# Binder design notes: a sponge CARD domain-containing protein

The target is a CARD domain-containing protein from the sponge *Amphimedon queenslandica*; CARD domains are helical modules that typically mediate protein-protein contacts. All structures and binding effects described here are computer predictions, not laboratory measurements.

The site lies almost entirely on target helices. Nonpolar residues such as Leu6, Ile44, Met51, Leu54, Leu68 and Ile90 sit among polar and charged ones, including Asp8, Gln55, Glu65, Asp85, His92 and Gln93.

Target sequence: MNYATLVDAITNNLYRVTNGLYAKGLIPMETVSHIQTANAISDIVKSGQLMSVLQKQLEASSTPEQYLTEVCHILINQQHRTLTDIATSILHQLGKSKLVNVGSHTALPSPLHDESKAPVTNRR

Starting binder sequence: DEEEEEELFLEVIREAAGGELYHPLRRFWREYRAQSPESRRAFRPSFRLLVAMARVVRRRRRR

Folding the sequences together gives this model.
């Protein structure tokens, strides 16, 4: 029964998460190399080290909402229930306050048609 | 120091009340409290990360 915490979910998928984060430029190569080659360190300790790196990168980011969004996408791509639950909750809160203006014109701009949530104020 | 980090995390949980992070954060806290001292030490990096994530989400407090 996996009442998995964030730590357990990352530990069980450590290398997939690490490689995905690196491929998106979210962690430095030093972190990847350490995790892949440190044979004397348990996966749960490596997971803690990874989370410390993520925390530092997030706090140093000039675009923290985007950084966090990309991290959440990596977590969802692991197709793990607990990772997805956590990541979806974060994305949902970020998405509500920071809807990407998806080119406001993805649908034909029908000003008569969309008076509701069509983010007219954001559709410029 | 550990007690200070726990207090900061609890404050983050209270600030998340009414949001979608509230229940996952509470569950994480409960599991942490049930752990052995060695396991609790391994969980501490998660506190710092979760606090940082919640601060990013809180920054959008404006609706």
């Amino acid at each position: 029964m996996n009442y998995a915490t964030l730590v357990d979910a990352i530990t069980n998928n450590l290398y997939r998460v690490t490689n995905g984060l690196y491929a998106k430029g979210l962690i430095p190569m030093e972190t990847v190399s350490h995790i892949q080659t440190a044979n004397a360190i348990s996966d749960i300790v490596k997971s803690g080290q990874l989370m410390s790196v993520l925390q530092k990168q997030l706090e140093a980011s000039s675009t923290p909402e985007q950084y966090l969004t990309e991290v959440c996408h990596i977590l969802i791509n692991q197709q793990h229930r607990t990772l997805t639950d956590i990541a979806t909750s974060i994305l949902h809160q970020l998405g509500k306050s920071k809807l990407v203006n998806v080119g406001s014109h993805t649908a034909l701009p029908s000003p008569l048609h969309d008076e509701s949530k069509a983010p007219v104020t954001n559709r410029r | 120091d550990e007690e200070e980090e726990e207090e900061l995390f609890l404050e983050v949980i209270r600030e998340a009340a009414g949001g979608e992070l509230y229940h996952p954060l509470r569950r994480f806290w409960r599991e942490y409290r049930a752990q052995s001292p060695e396991s609790r030490r391994a969980f501490r990096p998660s506190f710092r990360l979760l606090v940082a994530m919640a601060r990013v989400v809180r920054r959008r407090r404006r609706r």

The starting binder, a minibinder, relied mainly on its helix 3. There Phe43, Leu49, Met53, Val56 and Val57 met nonpolar parts of the target, while Glu20, in a loop, hydrogen-bonded to target His92. This was the first working design.

## 1. A42L

The mutation A42L enlarged a small nonpolar side chain on binder helix 3. Ala42 had rested against target Ile44. Predicted affinity was essentially unchanged, and the working design stayed as it was. Leu42 still met Ile44 and gained no new neighbour, which may be why the extra bulk brought no benefit.

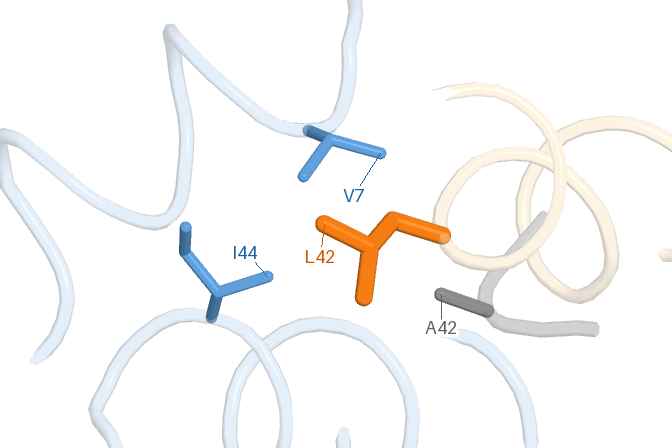
Close-up of A42L, with the old side chain in gray, the new one in orange and target residues Val7 and Ile44 in blue. Dashes in these pictures mark polar contacts in a single prediction; the text counts only contacts that most of the models share.

## 2. D1S, E20R, F47L

Three mutations were made together. Asp1 and Phe47 had no steady contact with the target; Glu20 hydrogen-bonded to His92 and also touched Gln93. Predicted affinity was much higher, and the triple mutant became the working design. Arg20 kept a hydrogen bond to His92 and now lay against Ser89, while Ser1 and Leu47 remained without steady contacts. Elsewhere, binder Arg48 gained hydrogen bonds to Ser52 and Gln55, and Val57 reached Leu94. The mutations were not tested separately, so the gain cannot be assigned to any one of them.

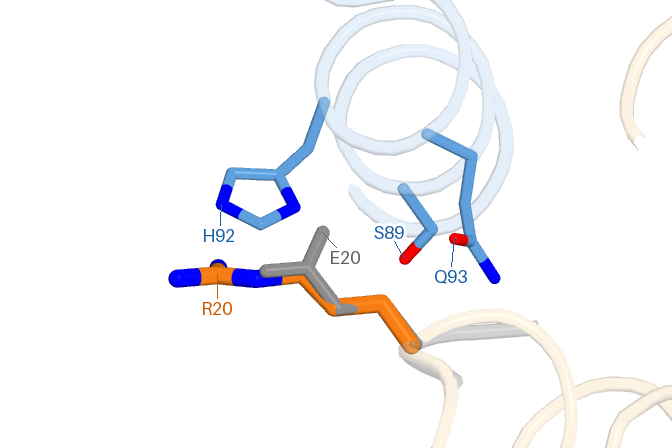
Close-up of E20R, with the old binder laid onto the new pose and target residues Ser89, His92 and Gln93 drawn.

## 3. M53I

M53I replaced a flexible nonpolar side chain on helix 3 with a branched one. Met53 had sat against target Leu68 and Ile90. The mutation was predicted to weaken binding, so Met53 was kept. Ile53 touched the same two residues, but binder Arg48 lost its hydrogen bonds to Ser52 and Gln55. The contacts at position 53 itself do not explain the decline; the different side-chain shape may have mattered.

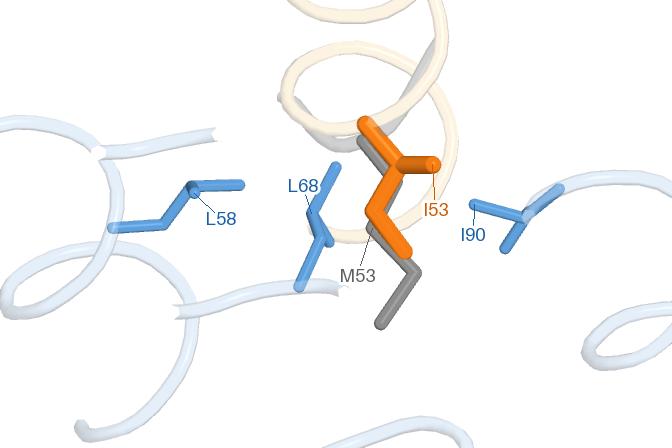
Close-up of M53I, with target residues Leu58, Leu68 and Ile90 drawn.

## 4. L8F, L21Q, V56N

This trial combined mutations on all three helices. Leu8 had no steady target contact, Leu21 lay against Ser89 and Ile90, and Val56 met Leu58, Pro64, Glu65 and Leu68. The modelled interface deteriorated severely, and the working design was retained. The variant had no reliable predicted placement, so no new contacts can be described. Putting polar side chains at two largely nonpolar contacts probably hurt, but the shares of the three mutations are unknown.

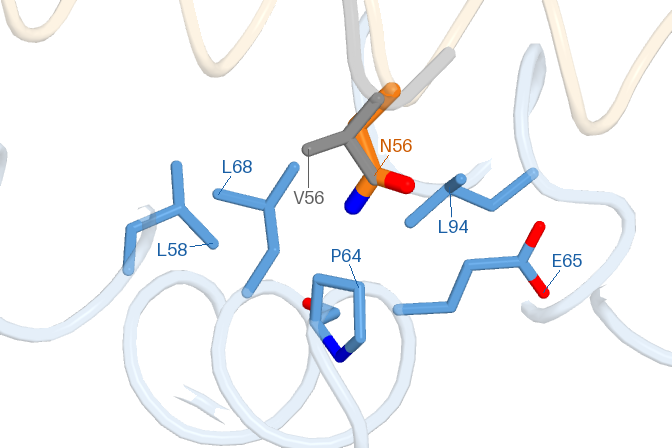
Close-up of V56N, with the variant laid onto the earlier design's pose and target residues Leu58, Pro64, Glu65, Leu68 and Leu94 drawn.

## 5. R20F

R20F put an aromatic ring in the loop position where Arg20 touched Ser89 and His92 and hydrogen-bonded to His92. Predicted affinity fell sharply, and Arg20 stayed. Phe20 touched Ser89, Ile90 and Gln93, while neighbouring Leu21 lost its contacts with Ser89 and Ile90. Phenylalanine's side chain cannot form the hydrogen bond to His92, a likely part of the loss.

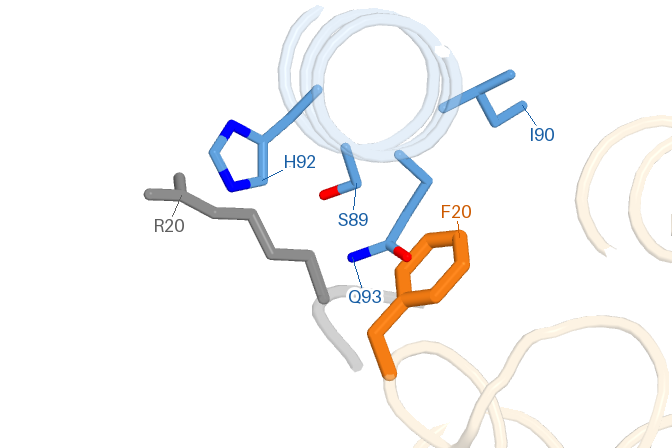
Close-up of R20F, with target residues Ser89, Ile90, His92 and Gln93 drawn.

## 6. L49N

L49N exchanged a nonpolar side chain on helix 3 for a polar one. Leu49 had been in contact with Met51, Leu54 and Gln55. The mutation was predicted to impair binding badly, and the working design did not change. The model offered no dependable pose for the variant. A likely reason is that asparagine is a poor substitute for leucine beside Met51 and Leu54.

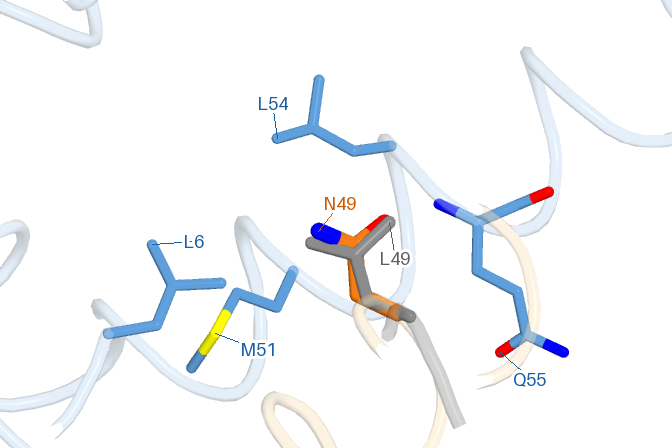
Close-up of L49N, with the variant laid onto the earlier design's pose and target residues Leu6, Met51, Leu54 and Gln55 drawn.

## 7. S46F

S46F replaced a small polar residue on helix 3 with a large aromatic one. Ser46 had touched only Met51. Predicted affinity increased, and the mutant became the working design. Phe46 met both Leu6 and Met51. On binder helix 2, Leu21 and Leu25 now reached Ile86, and Arg27 hydrogen-bonded to Thr82. Arg48 lost its hydrogen bonds to Ser52 and Gln55, and Leu49 lost Met51. The added nonpolar surface beside Leu6 and Met51 plausibly outweighed those losses.

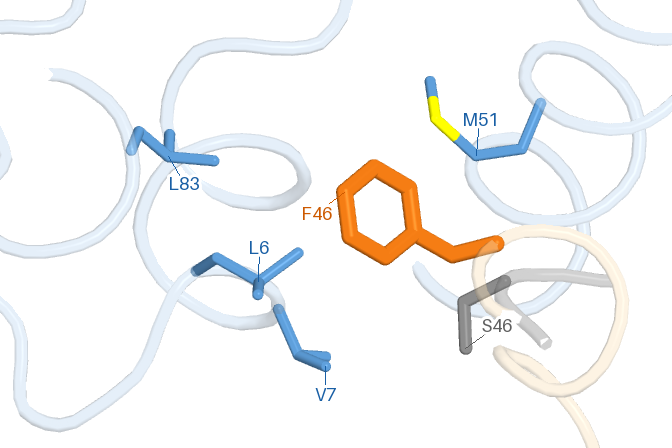
Close-up of S46F, with target residues Leu6, Val7, Met51 and Leu83 drawn.

## 8. L49N, L50M, M53Y

Three helix 3 mutations were combined. Leu49 touched Leu54 and Gln55, Leu50 only grazed Ile86, and Met53 sat against Leu68 and Ile90. The combination was predicted to weaken binding greatly and was not adopted. Again there was no reliable placement from which to read new contacts. L49N had already done similar harm alone, so it probably contributed; the effects of L50M and M53Y remain unresolved.

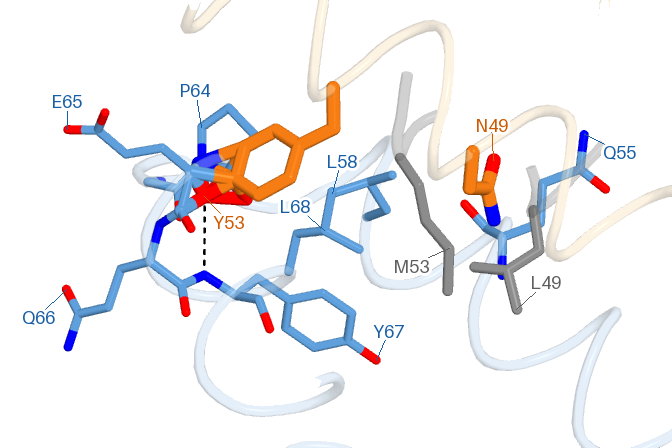
Close-up of M53Y and L49N, with target residues Gln55, Leu58, Thr63, Pro64, Glu65, Gln66, Tyr67 and Leu68 drawn.

## 9. R48N

R48N shortened a long, positively charged side chain on helix 3. Arg48 had lain against target Gln55. Predicted affinity was lower, and Arg48 was retained. Asn48 made only slight contact with Gln55; nearby, Phe43 lost Ser47, and Pro45 lost Met51 and Ser52. The shorter side chain probably covers Gln55 less well.

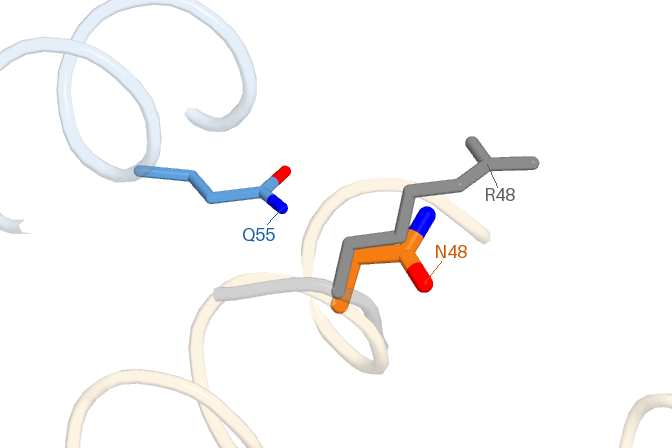
Close-up of R48N, with target residue Gln55 drawn.

## 10. F28Y, R48A, L49F

One mutation fell on helix 2 and two on helix 3. Phe28 had touched Leu6 and Ile86, Arg48 had touched Gln55, and Leu49 had met Leu54 and Gln55. The modelled interface deteriorated markedly, leaving the working design in place. The binder shifted on the target: Tyr28 met Tyr3 instead, Ala48 hardly reached Gln55, and Phe49 touched Met51, Leu54 and Gln55. Contacts from Leu21 and Leu25 to Ile86 disappeared. Which mutation caused the shift cannot be told from this trial.

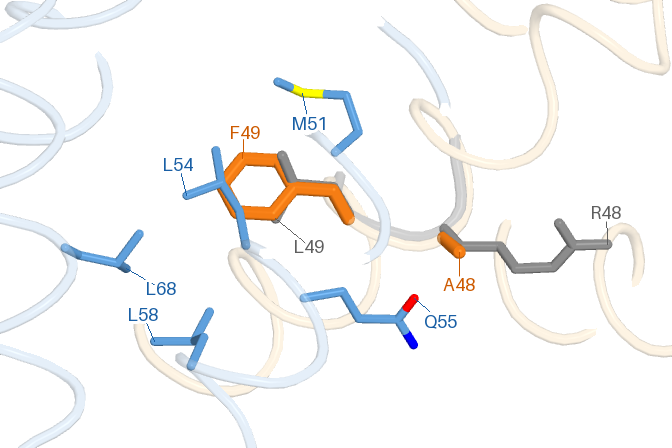
Close-up of L49F and R48A, with target residues Met51, Leu54, Gln55, Leu58 and Leu68 drawn.

## 11. F28D

F28D placed a negative charge where aromatic Phe28 had rested against Leu6 and Ile86. Predicted affinity dropped steeply, and the working design kept Phe28. The pose moved, with Asp28 against Tyr3 and Phe46 now touching Val7, Ile10 and Ser47. Leu21 lost Ile90, and Pro24 lost Asp85. A charged side chain is likely a poor match for the nonpolar surroundings of Leu6 and Ile86.

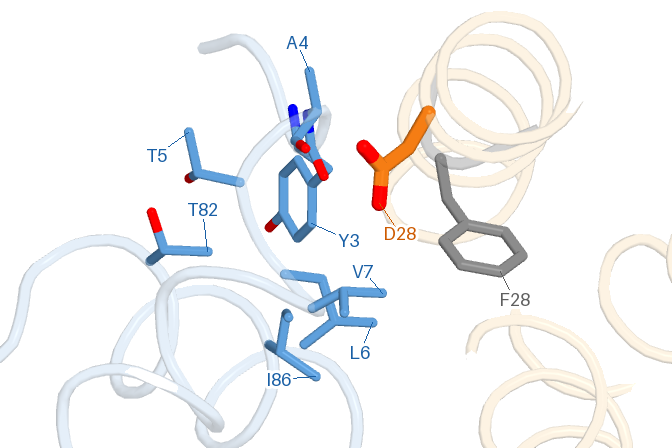
Close-up of F28D, with target residues Tyr3, Ala4, Thr5, Leu6, Val7, Thr82 and Ile86 drawn.

## 12. F28N, E31S, A42G

Here Phe28, Glu31 and Ala42 were changed together. Phe28 touched Leu6 and Ile86, Glu31 hydrogen-bonded to Thr82, and Ala42 touched Ile44 and Val45. The trio was predicted to impair binding strongly, and none of it was kept. In a shifted pose, Asn28 met Asn2 and Tyr3 and hydrogen-bonded to the Tyr3 backbone. Ser31 had no steady contact, and Gly42 only skimmed Ile44 and Gly48. The new hydrogen bond evidently did not compensate, but the damage cannot be divided among the mutations.

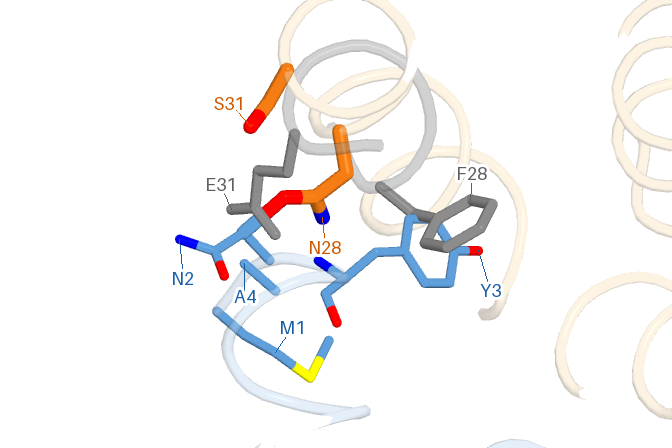
Close-up of F28N and E31S, with the old binder laid onto the new pose and target residues Met1, Asn2, Tyr3 and Ala4 drawn.

## 13. L25H

L25H introduced a polar, ring-bearing side chain on helix 2 where Leu25 had touched Ile86. Binding was predicted to weaken severely, so Leu25 remained. His25 found no steady target contact, and the pose shifted: Leu21 lost Ile86 and Ser89, while Phe28 and Phe43 moved against Tyr3. Loss of a nonpolar partner for Ile86 is a probable cause.

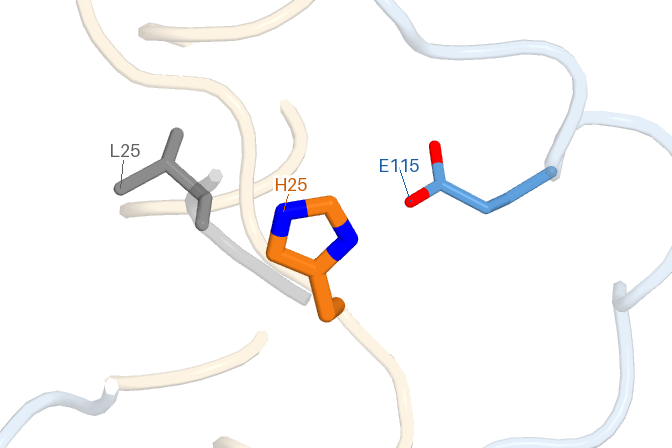
Close-up of L25H, with the old binder laid onto the new pose and target residue Glu115 drawn.

## 14. E31R, P45A, V57T

These mutations spanned helices 2 and 3. Glu31 hydrogen-bonded to Thr82, Pro45 touched Gly48, Met51 and Ser52, and Val57 touched Ile90 and Gln93. Predicted affinity was far lower, and the working design stood. The pose shifted; Arg31 had no steady contact, and Ala45 kept only Gly48. Thr57 met Gln93 and Leu94, with its backbone hydrogen-bonding to Ser97. Losing contacts at both 31 and 45 may have hurt, but no single mutation can be blamed.

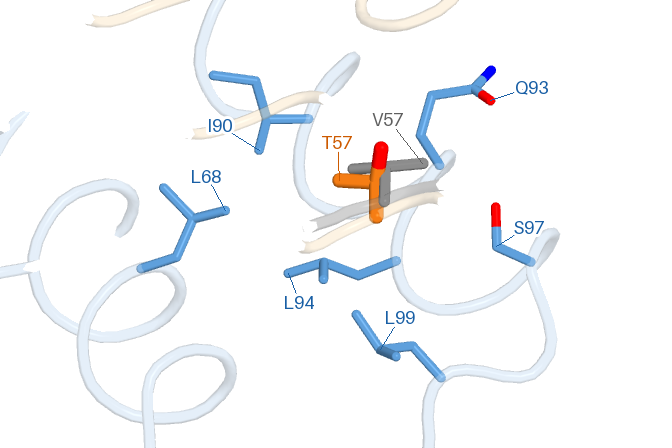
Close-up of V57T, with target residues Leu68, Ile90, Gln93, Leu94, Ser97 and Leu99 drawn.

## 15. R27Y, F46M, M53Q

Arg27 on helix 2 formed a salt bridge with Asp85 and a hydrogen bond to Thr82, despite lying near like-charged Arg81. Phe46 touched Leu6 and Met51, and Met53 touched Leu68 and Ile90. With all three replaced, the modelled interface worsened greatly, and the working design was unchanged. No trustworthy pose emerged. Tyrosine cannot replace arginine's positive charge near Asp85, a possible factor, though the trial does not separate the three effects.

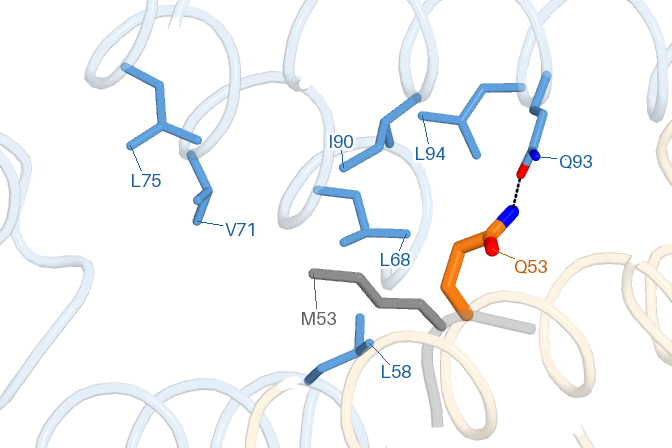
Close-up of M53Q, with target residues Leu58, Leu68, Val71, Leu75, Ile90, Gln93 and Leu94 drawn.

## 16. R48A

R48A tested position 48 alone, removing most of the side chain that lay against Gln55. Predicted affinity decreased, and Arg48 stayed. Ala48 scarcely met Gln55, although Leu49 regained Met51. As with asparagine, the smaller side chain probably gives up useful contact.

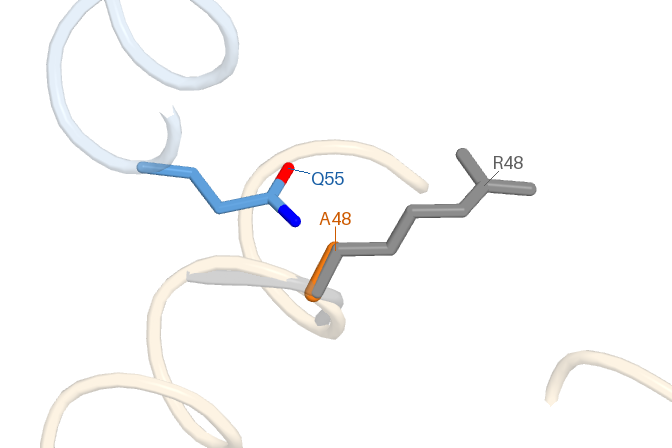
Close-up of R48A, with target residue Gln55 drawn.

## 17. R20Q

R20Q removed the positive charge at a position that touched His92, hydrogen-bonded to it, and formed a backbone hydrogen bond to Ser89. Predicted affinity held level, and the working design kept Arg20. Gln20 preserved all of these contacts, and Arg61 gained a hydrogen bond to Gln93. Hydrogen-bonding ability thus seems to matter more here than positive charge.

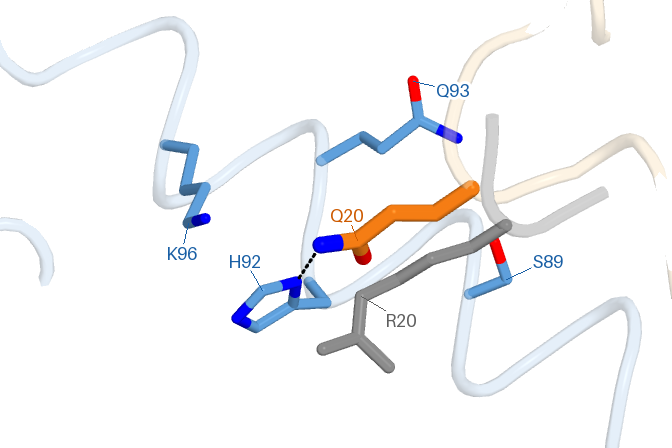
Close-up of R20Q, with target residues Ser89, His92, Gln93 and Lys96 drawn.

## 18. E31S, R48Q, L49M

Glu31 hydrogen-bonded to Thr82, Arg48 lay against Gln55, and Leu49 touched Leu54 and Gln55 before this triple mutation. It was predicted to impair binding severely and was set aside. The pose shifted: Ser31 lost steady contact, Gln48 just brushed Gln55, and Met49 met Met51, Leu54 and Gln55. Leu25 lost Ile86, and Arg27 lost its hydrogen bond to Thr82. Since Met49 kept its nonpolar contacts, the cause may lie elsewhere, but the trial cannot settle it.

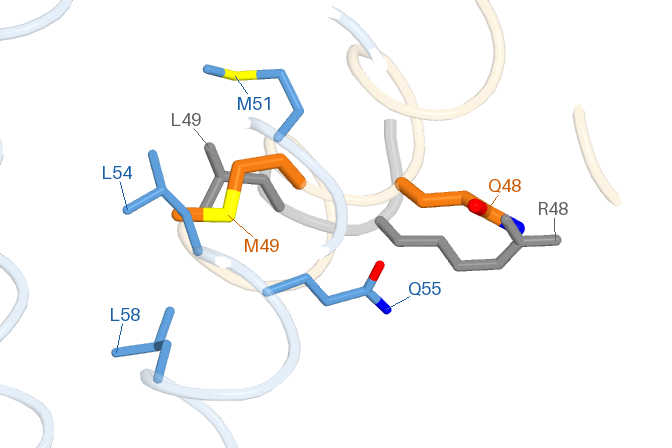
Close-up of L49M and R48Q, with target residues Met51, Leu54, Gln55 and Leu58 drawn.

## 19. S39R

S39R introduced a long, positively charged side chain on helix 3, where Ser39 had barely met Ile44. The mutation was predicted to strengthen binding, and the mutant became the working design. Arg39 formed a salt bridge with target Asp8, and Glu31 exchanged its hydrogen bond to Thr82 for one to the Leu6 backbone. The attraction between opposite charges at Arg39 and Asp8 likely contributed.

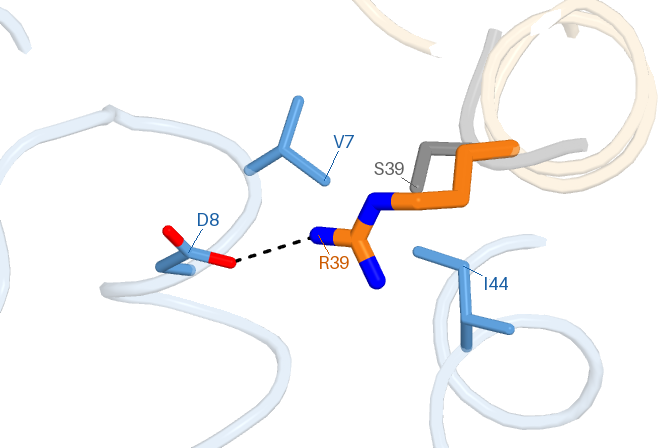
Close-up of S39R, with target residues Val7, Asp8 and Ile44 drawn.

## The resulting design

The best design overall was the one from trial 19, carrying D1S, E20R, F47L, S46F and S39R. Its predicted affinity was far higher than that of the starting binder.

Final binder sequence: SEEEEEELFLEVIREAAGGRLYHPLRRFWREYRAQSPERRRAFRPFLRLLVAMARVVRRRRRR

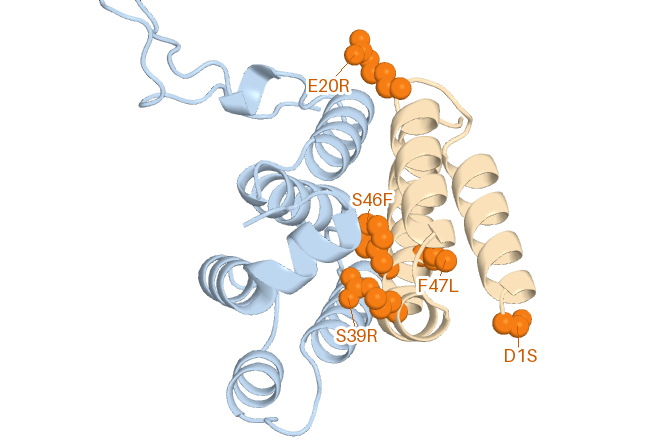
The whole final complex, with the target in pale blue, the binder in pale orange and the side chains that differ from the start as orange spheres.

## What this target wants from a binder

The predictions favor a nonpolar core on helix 3. Leucine at 49 suits Leu54 and Gln55, and asparagine there should be avoided; phenylalanine and methionine were tried only in combinations. Methionine at 53 was favored over isoleucine beside Leu68 and Ile90. Phenylalanine at 46 improved on serine by reaching Leu6. Position 42 tolerated alanine or leucine, at least in the starting design. Val56 and Val57 also line the modelled interface, but their replacements were never isolated.

On helix 2, the predictions favor leucine at 25 and phenylalanine at 28, near Ile86 and Leu6. Histidine at 25 and aspartate at 28 are best avoided. Leu21 adds nonpolar contact nearby, though its own importance is less certain.

Around this core, polar side chains need matching partners. Position 20 favors arginine or glutamine, which can hydrogen-bond to His92, over phenylalanine. Arginine at 48 was favored over alanine or asparagine beside Gln55, and arginine at 39 can pair with Asp8. Arg27, facing Asp85, and Glu31, near Thr82 and Leu6, look worth keeping, but the evidence comes only from combined mutations.